Target, a bacterial ferrous iron transporter FeoA-like domain-containing protein: MPITDLTHMKSGESGIVTDLRGGHGMLRRLDALGIRYGARLTKVSGQFMRGPVIVRVGTMQVAIGFGMARHVFVEIERIRAPGIDK

Starting nanobody (VHH): EVQVVESGGGLVQPGGSLRLSCAASGFSSSFIINAMAWYRQAPGNQHERVAIIFINGITVYRDSVKGRFTISRDNAKNTGYLQMNSLKSEDTAVYYCATLLRPRTGISPPEKYWGQGTQVTVSS

The site centred on target strand residues Ile3, Thr18, Asp19 and Phe73, with target Arg21, Tyr37, Gly38 and Glu75 also engaged. The binder's CDR1 met target Thr18 and Asp19, CDR2 covered target Tyr37, and CDR3 lay across target Ile3, Asp19, Arg21 and Phe73, reaching Glu75. All structures and outcomes described here were computed, not measured. Numbering is sequential along each chain and follows no antibody scheme. Each mutant was made from, and compared with, the current lead, initially the starting nanobody.

R102Y+G106Y made the binder far inferior to the current lead in predicted binding. Arg102 had formed a salt bridge with target Asp19, and the Gly106 backbone had hydrogen-bonded to target Arg21. The mutant could not be placed reliably; lost charge and a crowded loop were both plausible causes.

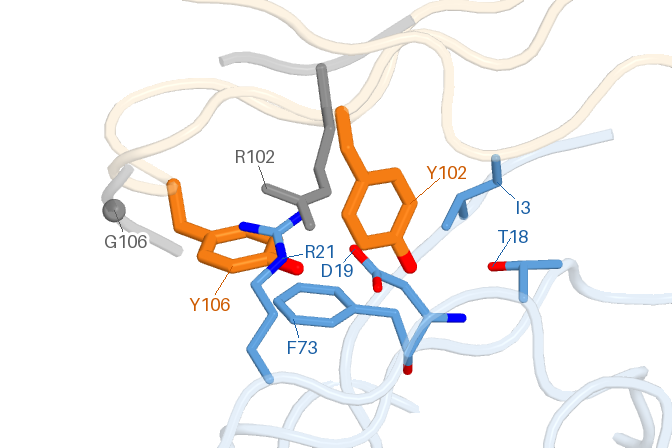
R102Y+G106Y overlaid on the lead's pose near target Asp19 and Arg21, with old side chains gray, new ones orange and target residues blue. Dashes in these pictures mark polar contacts in a single prediction; a bond that most other predictions lack is treated as absent in the text.

F54S+P110M was judged a heavy loss for modelled binding. Phe54 had rested on target Thr18, Tyr37 and Gly38, and Pro110 on target Ile3, Asp19 and Phe73. No dependable complex emerged, perhaps because serine offered little packing surface or methionine relaxed the loop.

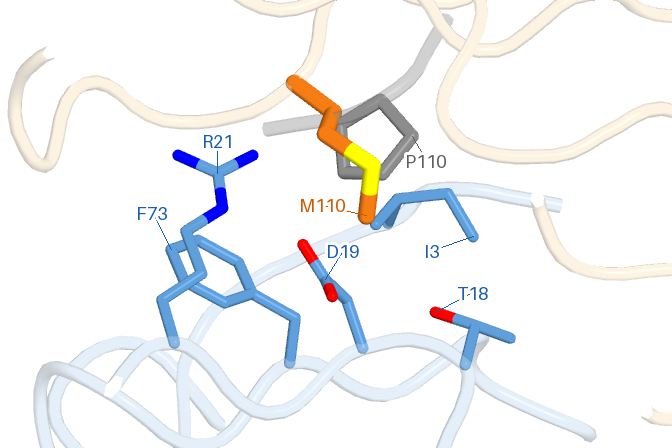
P110M beside target Ile3, Asp19 and Phe73.

With N34R+P110N, predicted binding weakened sharply, leaving the pose uncertain. Asn34 had hydrogen-bonded to the backbone of target Thr18. Arginine may have been too long there, while asparagine at 110 brought a polar amide to a largely nonpolar contact.

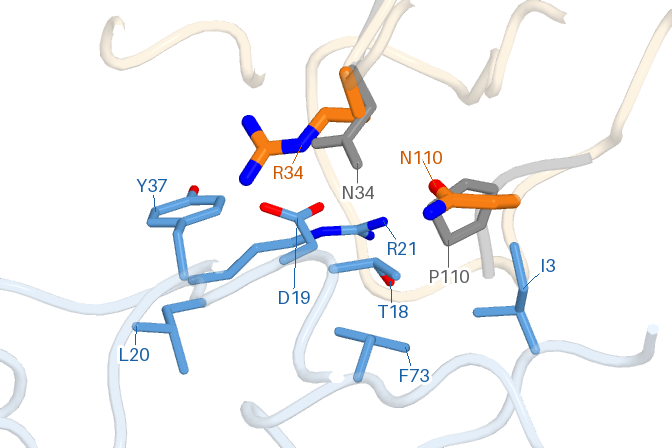
N34R+P110N overlaid on the lead's pose near target Ile3, Thr18, Asp19 and Phe73.

Introducing F54N+N56K gave a decline in computed binding. Asn54 kept target Tyr37 but lost target Thr18 and Gly38, and Lys56 left that tyrosine to graze target Leu27. Elsewhere, Pro109 lost target Ile3, while Lys112 gained a hydrogen bond to the target Met1 backbone. Thinner CDR2 packing probably contributed.

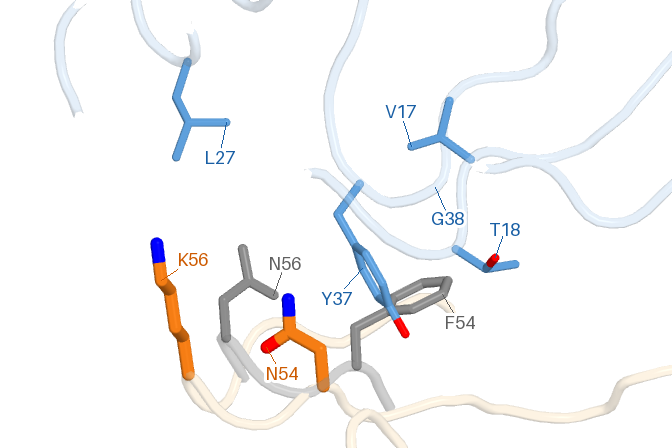
F54N+N56K with target Thr18, Leu27, Tyr37 and Gly38.

V60L+P109V left the binder on par with the current lead in predicted binding. Leu60 rested against target Gly38, which valine had only brushed, and Val109 retained proline's contacts with target Ile3 and Phe73. These nonpolar exchanges appeared tolerated but were not carried forward.

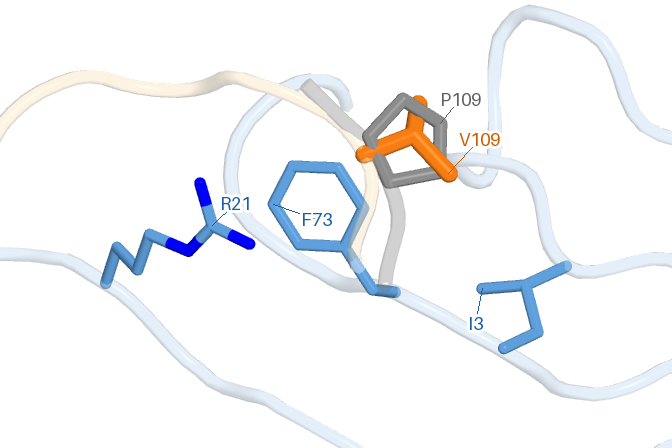
P109V beside target Ile3, Arg21 and Phe73.

R102E+I107Y counted as a major setback for modelled binding, with no trustworthy pose. Glutamate replaced the positive partner of target Asp19 with a like charge, presumably inviting repulsion. Tyrosine added bulk where Ile107 had skimmed target Arg21, Arg70, His71 and Phe73.

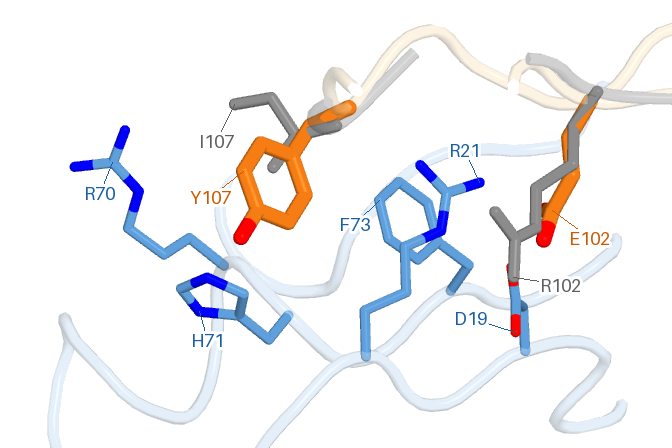
R102E+I107Y overlaid on the lead's pose near target Asp19, Arg21, Arg70 and His71.

With N34H+S108W, predicted binding fell steeply. Asn34 had bonded to the target Thr18 backbone, and the Ser108 backbone to target Arg21. Either new ring might have disturbed these hydrogen bonds, but the mutant's placement was too uncertain to tell.

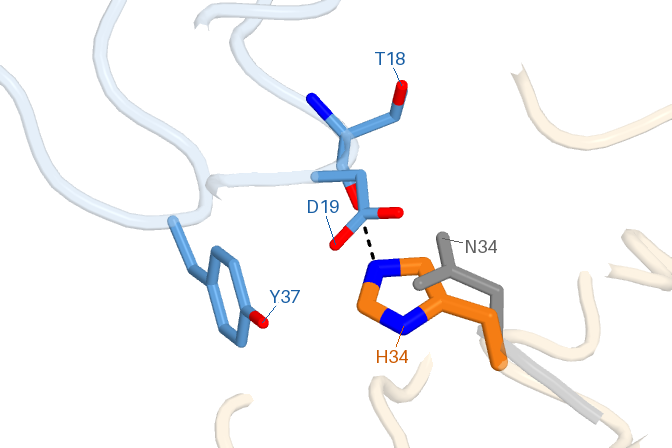
N34H beside target Thr18, Asp19 and Tyr37.

Introducing R102Q+P109W produced a large decline in computed binding and no reliable complex. Neutral glutamine could not reproduce the salt bridge to target Asp19, and tryptophan may have fitted poorly where Pro109 had met target Ile3 and Phe73.

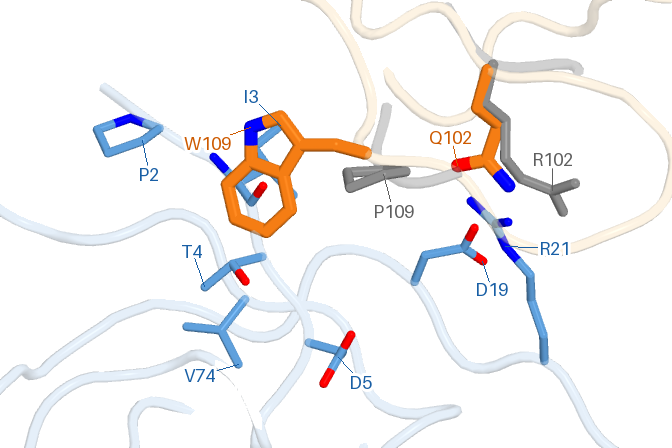
R102Q+P109W overlaid on the lead's pose near target Ile3, Asp19 and Arg21.

P110L+K112N was predicted to bind far less well than the current lead. It removed both the proline ring lying against target Ile3 and Phe73 and the Lys112 charge paired with target Glu75. The pose was unresolved, and either loss could have mattered.

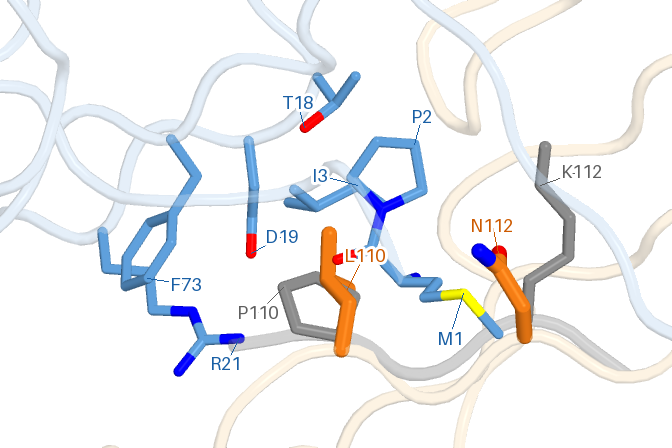
P110L+K112N with target Met1, Ile3, Asp19 and Phe73.

F54M+P109R was a winner for modelled binding and became the current lead. Met54 kept target Thr18 and Tyr37, though not Gly38. Arg109 preserved packing against target Ile3 and Phe73 and added a hydrogen bond to the Ile3 backbone, consistent with its aliphatic stem and polar tip. Ile107 also settled against target Arg21, and Lys112 bonded to the target Met1 backbone. Neither substitution could be credited alone.

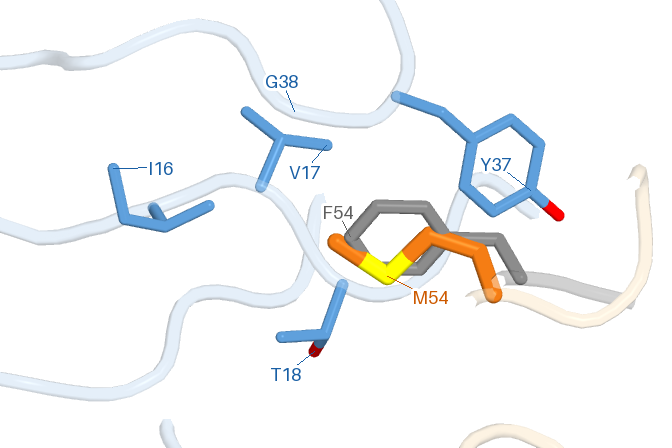
F54M beside target Thr18, Tyr37 and Gly38.

With R102G+G106N, predicted binding weakened greatly, and no credible pose remained. Glycine at 102 deleted the side chain paired with target Asp19, while asparagine at 106 may have restricted the backbone that had bonded to target Arg21.

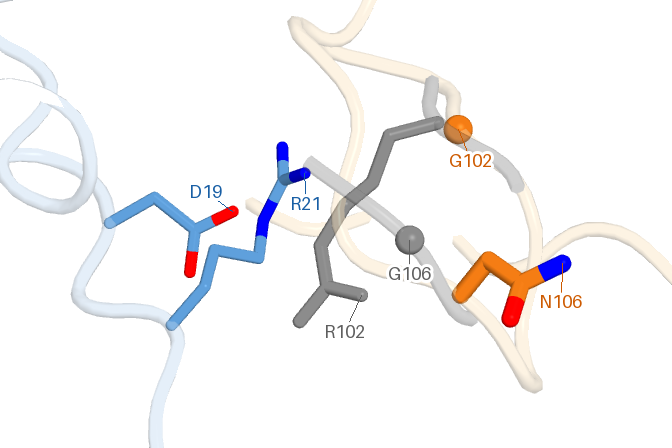
R102G+G106N overlaid on the lead's pose near target Asp19 and Arg21.

Introducing S108R+P110A brought an improvement in computed binding, and this mutant became the current lead. Arg108 kept serine's hydrogen bond to target Arg21, made through the binder backbone. Ala110 only grazed target Ile3 and Arg21, whereas proline had packed against target Ile3 and Phe73. Gly106 and Ile107 also lost their interactions with target Arg21, so the contacts did not explain the gain.

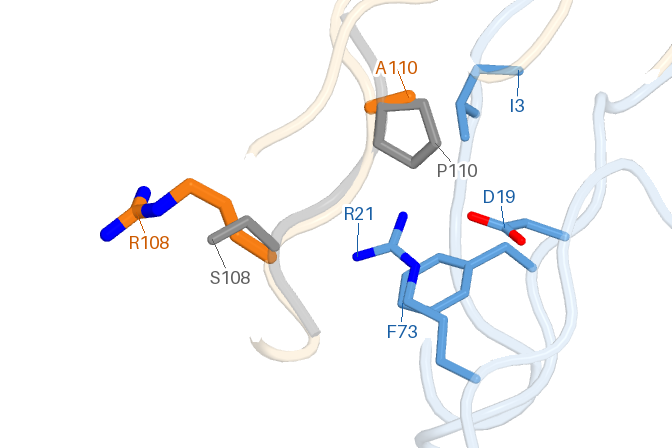
S108R+P110A with target Ile3, Asp19, Arg21 and Phe73.

N34V+A110P roughly matched the current lead in predicted binding and was not retained. Pro110 regained target Ile3, Asp19 and Phe73, and Gly106 again bonded to target Arg21. Val34 touched target Asp19 but lacked the hydrogen bond to target Thr18, and Val60 lost target Gly38. Gains and losses may have cancelled.

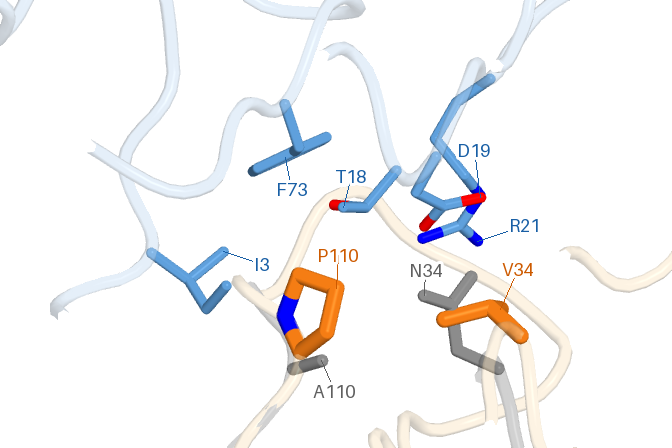
N34V+A110P with target Ile3, Thr18, Asp19 and Phe73.

R109Y+K112F was judged a severe loss for modelled binding, with no dependable placement. In the lead, Arg109 lay against target Phe73, while Lys112 engaged the target's Met1 backbone, Ile3 and Glu75. Phenylalanine could supply neither the hydrogen bond nor the salt bridge, and a rigid ring at 109 may also have fitted poorly.

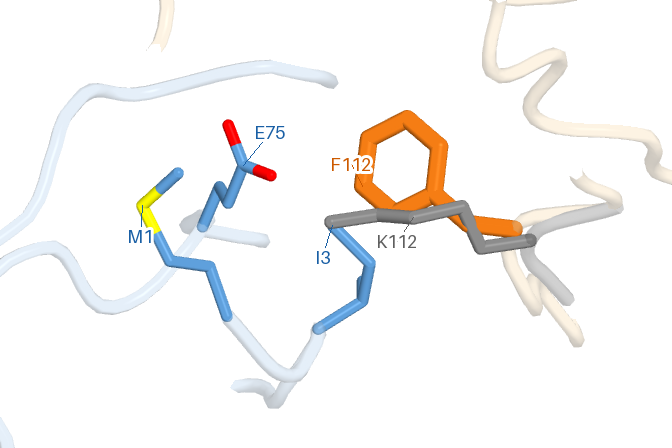
K112F overlaid on the lead's pose near target Met1, Ile3 and Glu75.

With N56I+R109F, predicted binding dropped sharply. Ile56 and Phe109 still met target Tyr37 and Phe73, respectively, but the binder shifted. Its framework gained contacts with target Glu75, Glu77 and Ile79, while binder Asn34, Tyr39 and Ile55 lost their packing against target Asp19, Met1 and Tyr37, respectively. The added hydrophobicity apparently did not compensate for this rearrangement.

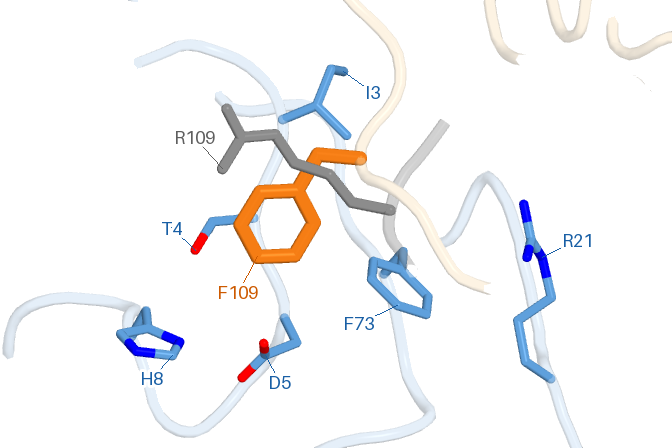
R109F beside target Ile3, Arg21 and Phe73.

Introducing N56D+L100K caused a steep decline in computed binding and left the pose undetermined. Asn56 had lain against target Tyr37, and Leu100 against target Ile3 and Thr18. Both substitutions put charges at uncharged contacts, where shedding water would probably be costly.

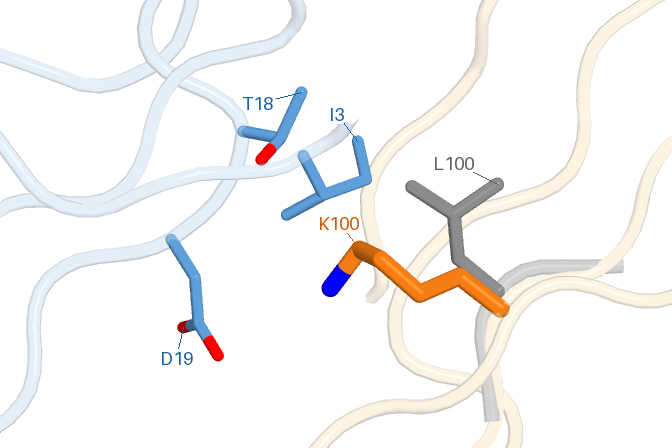
L100K overlaid on the lead's pose near target Ile3, Thr18 and Asp19.

N34S+A110P made the binder superior to the current lead in predicted binding and was carried forward. Pro110 again packed against target Ile3 and Phe73, and Gly106 and Ile107 re-engaged target Arg21. Ser34 kept contact with target Asp19 without asparagine's hydrogen bond to target Thr18. This mutant differed from N34V+A110P only at position 34, so serine was favored over valine, perhaps because a small polar group better suited the neighbouring carboxylate.

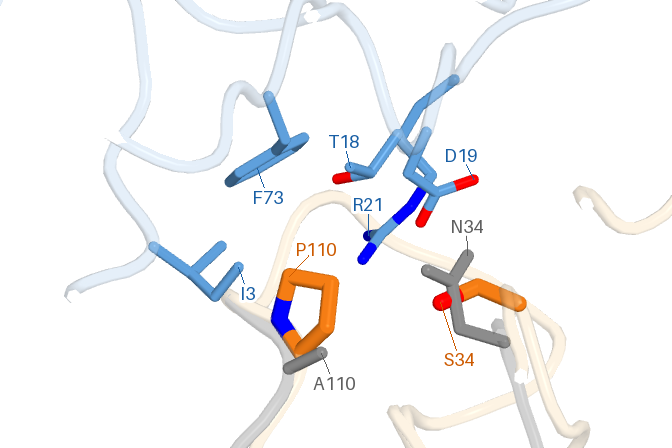
N34S+A110P with target Ile3, Thr18, Asp19 and Phe73.

R102A+I107L counted as a loss for modelled binding. Leu107 retained isoleucine's contacts with target Arg21, Arg70 and His71, but Ala102 scarcely reached target Asp19 and Arg21, and binder Arg49 lost target Ile16. The missing salt bridge was the likelier cause, although it was not tested alone.

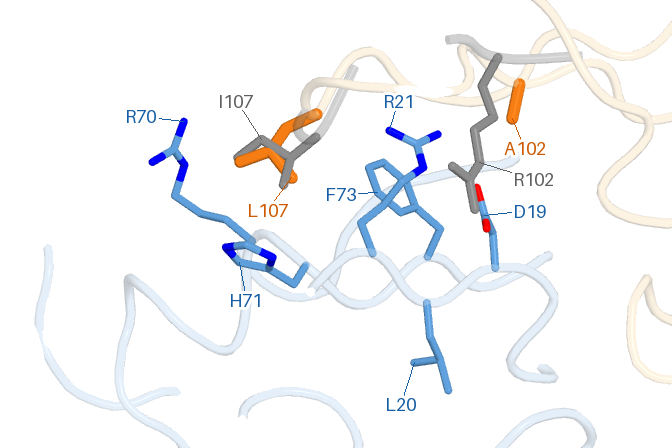
R102A+I107L with target Asp19, Arg21, Arg70 and His71.

The best design overall carried N34S+F54M+S108R+P109R, with Pro110 restored. Its interface was modelled with confidence, and its predicted binding was far better than that of the starting nanobody.

Final sequence: EVQVVESGGGLVQPGGSLRLSCAASGFSSSFIISAMAWYRQAPGNQHERVAIIMINGITVYRDSVKGRFTISRDNAKNTGYLQMNSLKSEDTAVYYCATLLRPRTGIRRPEKYWGQGTQVTVSS

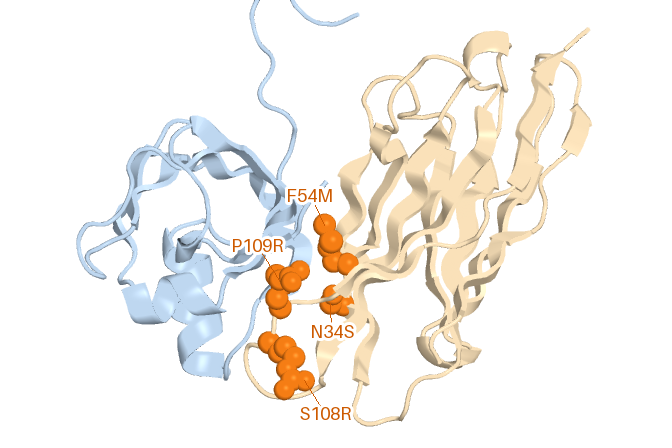
The final complex, with the target pale blue, the binder pale orange and side chains differing from the start shown as orange spheres.

Taken together, the predictions favored a CDR3 combining complementary charge with nonpolar packing. Arg102 and Lys112 paired with target Asp19 and Glu75, and every mutant replacing either fared worse, although always alongside another substitution. Leu100, Arg109 and Pro110 covered the patch formed by target Ile3 and Phe73, with alanine also accommodated at 110. The backbones of Gly106 and Arg108 held target Arg21, while aliphatic Ile107 lay against it and target Arg70 and His71. Outside CDR3, the models favored small, polar serine at 34, methionine or phenylalanine at 54 spanning target Thr18 and Tyr37, and uncharged Ile55, Asn56 and Ile58 around that tyrosine. Binder framework residues Tyr39 and Arg49 added polar contacts to target Glu75. Subject to the same caveat about paired substitutions, the predictions disfavored aromatic rings at 106 to 109, larger replacements at 34 or 110, short polar residues at 54, and charges at 56 or 100.